# Mutating a minibinder against peroxynitrite isomerase 2

The target is peroxynitrite isomerase 2 from Mycobacterium ulcerans.

Target sequence: MPADLHPDLDALAPLLGTWAGQGAGEYPTIEPFEYLEEVVFSHVGKPFLVYAQKTRAVADGTPLHAETGYLRVPKPGQVELVLAHPSGITEIEVGTYSASGGVIEMEMVTTAIGMTPTAKEVTALSRSFRMVGDELSYRLRMGAVGLPLQHHLGARLRRKS

Starting binder: GLKVYYAFDKNGNVFELVYNEDDKLISKKKVSFDTAIKNLAEKMDVSEEEVLKQIKEFKKKGASKTEYKNSKGKILAIFKDDFIPDGVVIKVIQ

Predicted structure:
């Protein structure tokens, strides 16, 4: 039986569901690229959302990247993201959310990054999310491979369910 | 001051990346492999042969990053860049 939504998640309830759309990526060491993305937010009745993401190449649908983890709400207006990447890193981001006027905004920045010995070095990540109605957009900034924190990924997604 | 990086791809292309103090990219310019090696060696106060040696040793190790420190405390830092197979980013830390 599905669990009731934990009350601490009430303000973020509109995030629940499946979102799909298109994103674009850039970084100084690569050519700009586009990708298809699906994001799922779900819950199990505890004060965290389950977050899953996957991407595919626009040209041929080849799987590109995935991430999975949890978005915690430790108290009103605060969020914590715990996330794992197949590139060999884990991240903890801390930040804030606001939910008013039909708009949800979240801003987070890493406080810790774990790396396997062979992963490219990532020194910082920051994420911003904005949800209005049936649109969810985000931007990701990354400091990696010795370069400073700068824009890397952005996407606009539409609610699928 | 300005921060200068050299990005090497698998096809032999090299890009010089210049950032200002606010960590904004202000220049990305293709340069020759020889120019990049010369500039790194000059900044490190070591021979070009030493820079080439450090790049070669880094690729053998498969590590995320290496740092080579010269006698004056300057550091040649080499980073793996998985976006491009065999790609690396190199900078000198003073």
């Amino acid at each position: 039986m599905p669990a009731d939504l934990h009350p601490d998640l009430d303000a973020l309830a509109p995030l629940l569901g499946t979102w799909a759309g298109q994103g674009a990526g850039e970084y100084p060491t690569i050519e700009p690229f586009e990708y298809l993305e699906e994001v799922v937010f779900s819950h199990v009745g505890k004060p965290f959302l389950v977050y899953a993401q996957k991407t595919r190449a626009v040209a041929d649908g080849t799987p590109l990247h995935a991430e999975t983890g949890y978005l915690r709400v430790p108290k009103p207006g605060q969020v914590e993201l715990v996330l794992a990447h197949p590139s060999g890193i884990t991240e903890i981001e801390v930040g804030t959310y606001s939910a008013s006027g039909g708009v949800i905004e979240m801003e987070m920045v890493t406080t810790a990054i774990g790396m396997t010995p062979t992963a490219k070095e990532v020194t910082a990540l920051s994420r911003s999310f904005r949800m209005v109605g049936d649109e969810l957009s985000y931007r990701l900034r990354m400091g990696a491979v010795g370069l400073p924190l700068q824009h890397h990924l952005g996407a606009r997604l539409r609610r699928k369910s | 001051g300005l921060k200068v990086y050299y990005a090497f791809d698998k096809n032999g292309n090299v890009f010089e990346l210049v950032y200002n103090e606010d960590d904004k990219l202000i220049s990305k310019k293709k340069v020759s492999f020889d120019t990049a090696i010369k500039n790194l060696a000059e900044k490190m106060d070591v021979s070009e042969e030493e820079v080439l040696k450090q790049i070669k040793e880094f690729k053998k190790k498969g590590a995320s990053k290496t740092e080579y420190k010269n006698s004056k405390g300057k550091i040649l830092a080499i980073f793996k860049d998985d976006f491009i197979p065999d790609g690396v980013v190199i900078k000198v830390i003073q």

All structures and outcomes here are computed predictions, not measurements.

## A7S and Y19L

Binder A7 grazes target T29, while binder Y19 lies against target L147, P148 and Q150, hydrogen bonding to the last. The mutant comes out ahead in the prediction and becomes the running best.

S7 still only grazes T29, and L19 keeps just P148. Elsewhere, binder K28 gains a hydrogen bond to the backbone of target I30, which may offset the lost packing. Neither mutation can be credited alone.

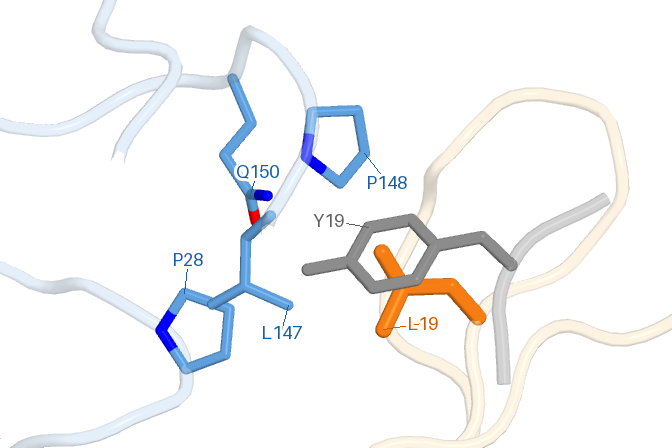
Y19L near target L147, P148 and Q150, with the old side chain gray, the new one orange and target residues blue. Throughout, dashed lines are the polar contacts of just the one model drawn; the text goes by what most predictions agree on, which may be fewer bonds.

## D81T

D81, in a binder loop, lightly touches target T29 and V145. Threonine scores far below the running best and is dropped.

The mutant has no reliable pose to explain why. The loop may need aspartate's charge or its unbranched β-carbon.

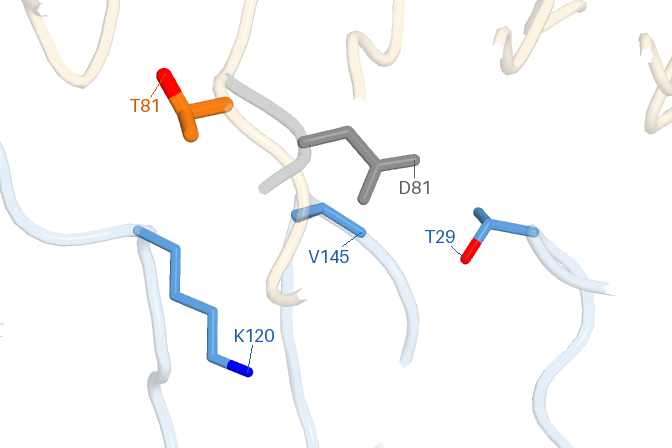
D81T beside target T29, K120 and V145.

## F15L

F15, on the binder's second strand, makes no lasting target contact. This mutant is predicted to bind better, so L15 is carried forward.

The leucine rests against target T29, suggesting that a smaller, more flexible side chain fits this loop better than a ring.

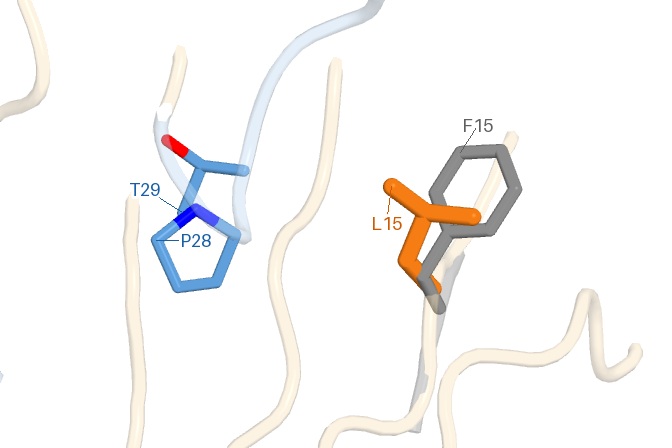
F15L beside target P28 and T29.

## L17F and D82P

Binder L17, on the second strand, contacts target P28, and binder loop residue D82 brushes target K120. The pair comes out far behind in the prediction and is discarded.

No dependable pose emerges. Phenylalanine might crowd P28, or proline might distort the binder loop.

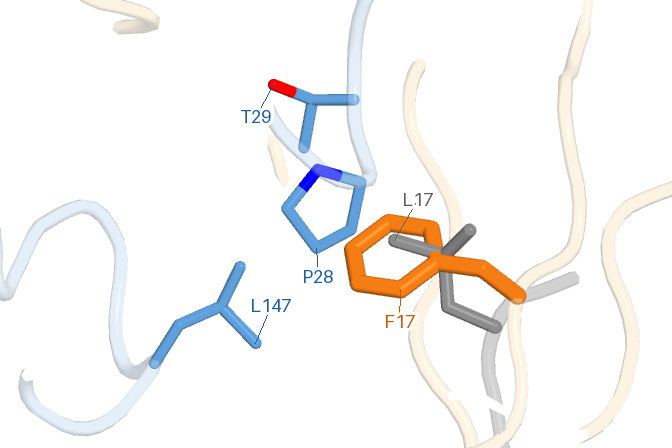
L17F near target P28, T29 and L147.

## L19Y and K28R

Binder L19 touches target P148, while K28, on the binder's third strand, hydrogen bonds to the backbone of target P28 and I30. The mutant scores above the running best and replaces it.

Y19 recovers its original contacts, including the Q150 hydrogen bond. R28 keeps both backbone bonds and adds a salt bridge to target E31, plausibly because its broad guanidinium group can serve several acceptors. Either mutation, or both, could account for the gain.

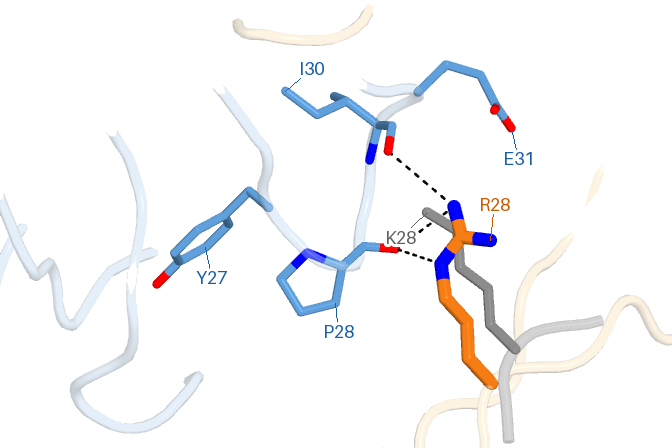
K28R with target P28, I30 and E31.

## S64N, K65I and F79V

Binder loop residue S64 hydrogen bonds to the backbone of target P117 and A119. On the binder's strands, K65 forms a salt bridge with target E121, and F79 covers target V145 and G146. Predicted binding is far worse, and the running best stands.

N64 bonds only to P117, and I65 cannot pair with E121, although V79 still reaches V145 and G146. The lost polar contacts are a likely cause, but no mutation is isolated.

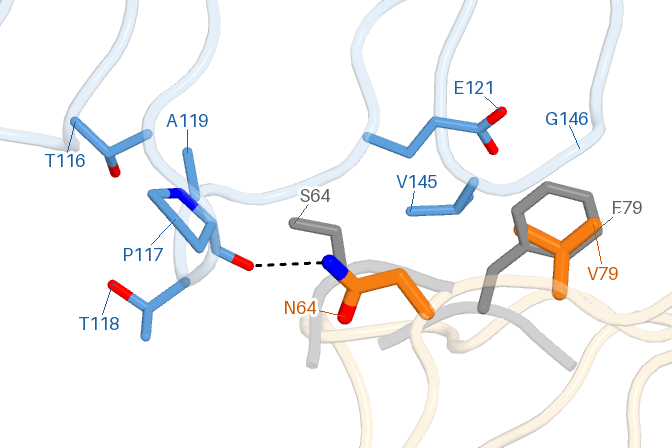
S64N and F79V near target P117, A119, E121 and V145.

## Y5Q, F83L and I84V

Y5, on the binder's first strand, contacts target G146 and L147, bonding to the G146 backbone. In a binder loop, F83 touches target I30, K120 and H152, and its neighbor I84 touches target T29 and I30. The mutant comes out ahead in the prediction, and all three mutations are kept.

Q5 retains L147, V84 retains T29, and L83 sits against target Y27 and H152. Binder D82 gains a salt bridge to K120, so smaller neighbors may let the loop settle more favorably.

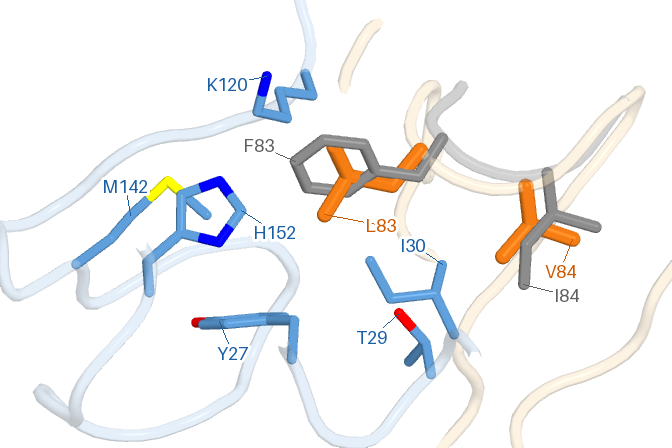
F83L and I84V among target Y27, T29, K120 and H152.

## Y19F, K38E and K72D

Binder Y19 hydrogen bonds to target Q150, whereas binder K38, in a helix, and K72, in a loop, have no stable target contact. The mutant scores about level with the running best and is not adopted.

F19 loses Q150 but keeps target L147 and P148, suggesting that the hydroxyl adds little. Neither new acidic residue engages the target.

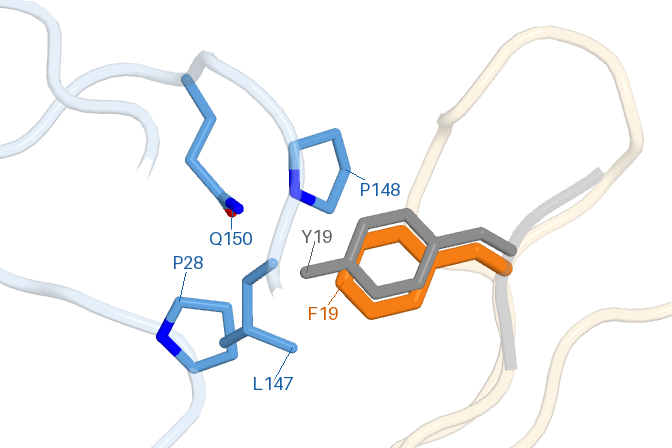
Y19F beside target L147, P148 and Q150.

## Q5L and S64I

Binder Q5 rests on target L147, and binder S64 bonds to target P117 and A119. This pair is predicted to bind worse and is set aside.

L5 keeps L147, but I64 trades its hydrogen bonds for contact with target T118. A branched hydrocarbon probably suits this stretch of polar backbone poorly, though Q5L may contribute.

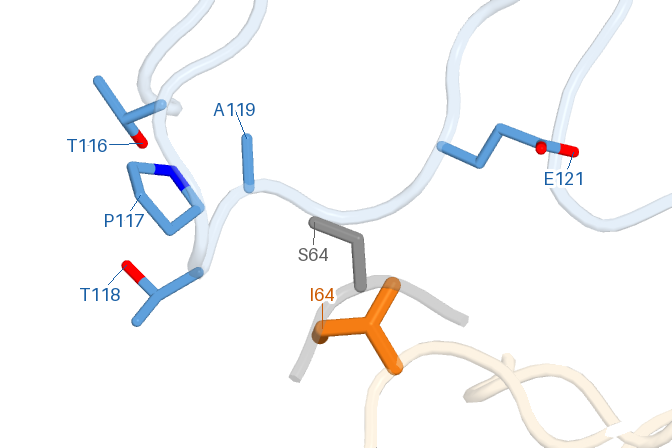
S64I near target P117, T118 and A119.

## D23F and A63L

In the binder's loops, D23 contacts target P148 and A63 skims target P117. The mutant scores far below the running best, which stays.

F23 adds target L147, and L63 makes only glancing contact. Meanwhile binder L15, L17 and Y19 lose target T29, L147 and P148, respectively, so the added bulk may displace existing packing.

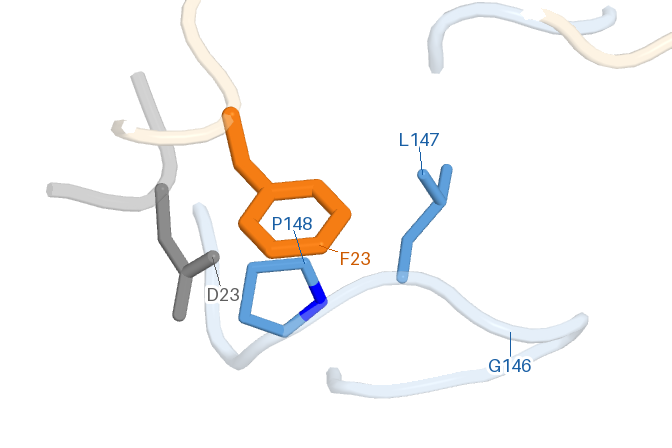
D23F beside target G146, L147 and P148.

## S7A, A63V and D81F

Binder S7 touches target T29, binder A63 grazes target P117, and binder D81 now hydrogen bonds to T29 and contacts target V145. In the prediction this mutant falls far behind, and it is dropped.

It cannot be placed reliably on the target. Replacing D81 is a reasonable suspect, given D81T, but the other mutations may also matter.

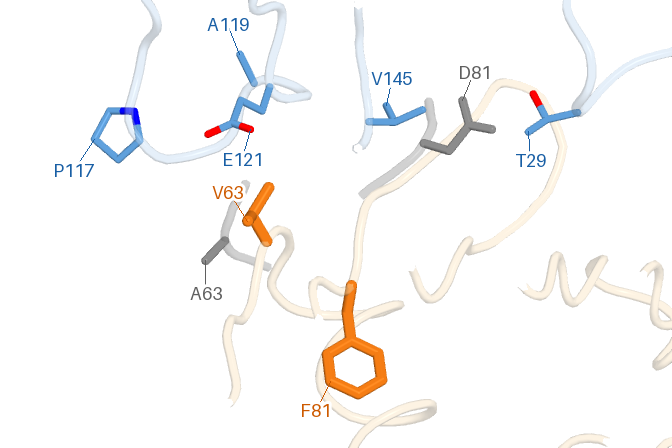
D81F and A63V laid onto the earlier design's pose, near target T29, P117 and V145.

## K91P

K91, on the binder's sixth strand, contacts target G146 and hydrogen bonds to its backbone. With proline, the binder is predicted to bind far worse, so lysine stays.

There is no trustworthy pose. Proline lacks both lysine's amino group and a backbone NH, so it probably removes that bond and disturbs the sheet.

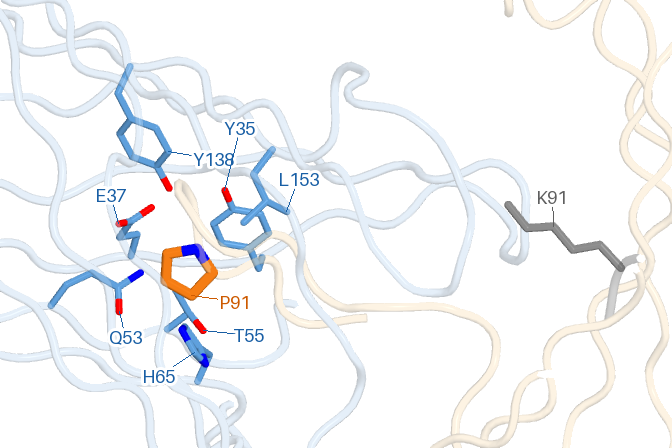
K91P laid onto the earlier design's pose, with target Y35, E37, Q53 and Y138.

## S64R, K80Y and I93A

Binder S64 bonds to the backbone of target P117 and A119. On the binder's strands, K80 bonds to that of target T118, and I93 makes no persistent contact. The mutant scores below the running best and is not kept.

R64 bonds to target T116, P117 and A119 and packs more widely, while Y80 loses the T118 bond and touches target K120. That loss, or an effect of I93A on the fold, may outweigh arginine's extra contacts.

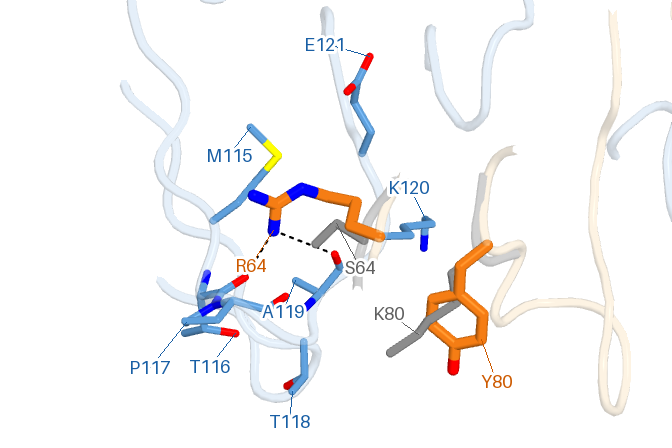
S64R and K80Y along target M115 to E121.

## F79Y and D81V

Binder F79 lies against target E121, V145 and G146, and binder D81 bonds to target T29 while touching V145. The pair comes out far behind in the prediction and is discarded.

Y79 keeps the same partners, but V81 loses the T29 bond, and binder S7 and L15 also lose T29. This again suggests that aspartate helps organize the patch.

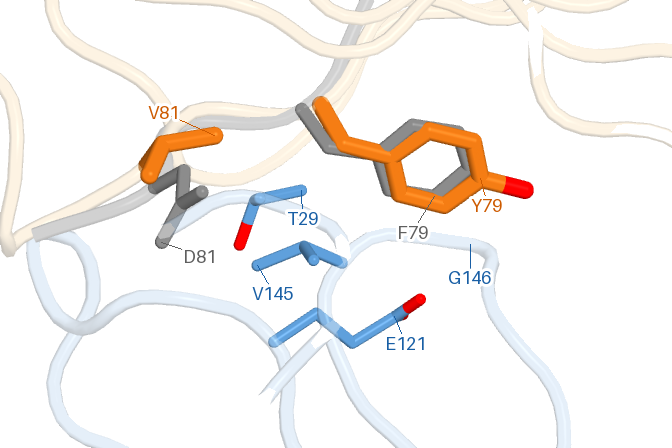
F79Y and D81V near target T29, E121 and V145.

## S64G and F79H

Binder S64 bonds to target P117 and A119, and binder F79 covers target E121, V145 and G146. Predicted binding is essentially unchanged, and the running best remains.

G64 keeps only the backbone-to-backbone bond with P117. H79 still covers V145 and G146 and adds a bond to the G146 backbone, perhaps compensating.

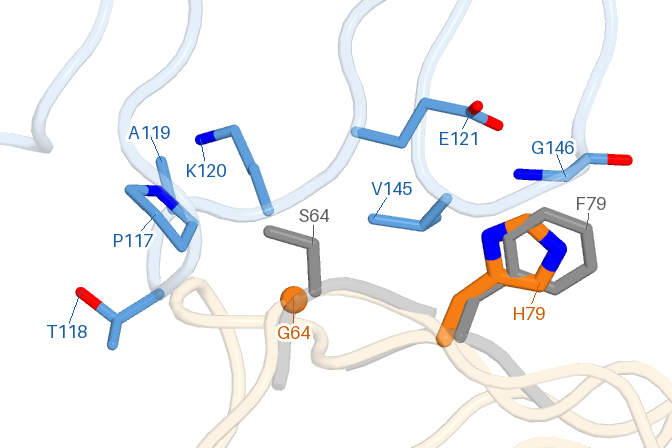
S64G and F79H near target P117, A119, V145 and G146.

## The resulting design

The overall best carries Y5Q, A7S, F15L, K28R, F83L and I84V. It scores far above the starting binder, and its interface is confidently predicted.

Final sequence: GLKVQYSFDKNGNVLELVYNEDDKLISRKKVSFDTAIKNLAEKMDVSEEEVLKQIKEFKKKGASKTEYKNSKGKILAIFKDDLVPDGVVIKVIQ

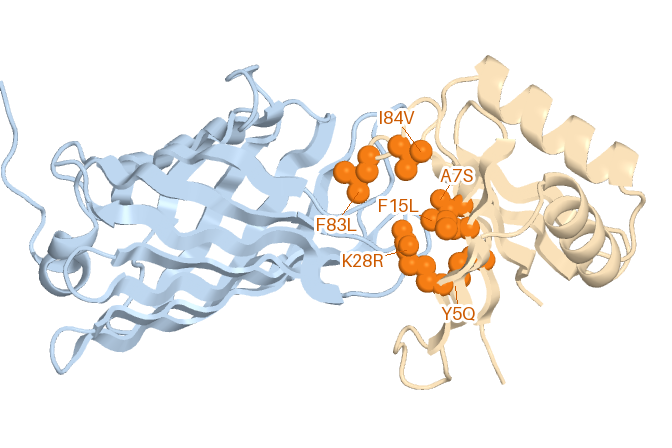
The final complex, with the target pale blue, the binder pale orange and side chains that differ from the start as orange spheres.

## What this target wants from a binder

Along target P28 to E31, the predictions favor binder leucines at 15 and 17, a basic residue at 28 that bonds to backbone, and especially aspartate at 81. Every mutant replacing D81 falls far behind.

Along target V145 to Q150, they favor keeping binder K91 and rings at 19 and 79, with some freedom in the choice of ring. Near target P117 to E121, the favored design uses binder S64 and K80 for backbone hydrogen bonds, and K65 and D82 for salt bridges, with modest aliphatic side chains at 83 and 84.

The predictions argue against proline at 91 and, less certainly because those mutations come in groups, against swapping polar partners for hydrophobic ones or adding bulk at 17, 23 and 63.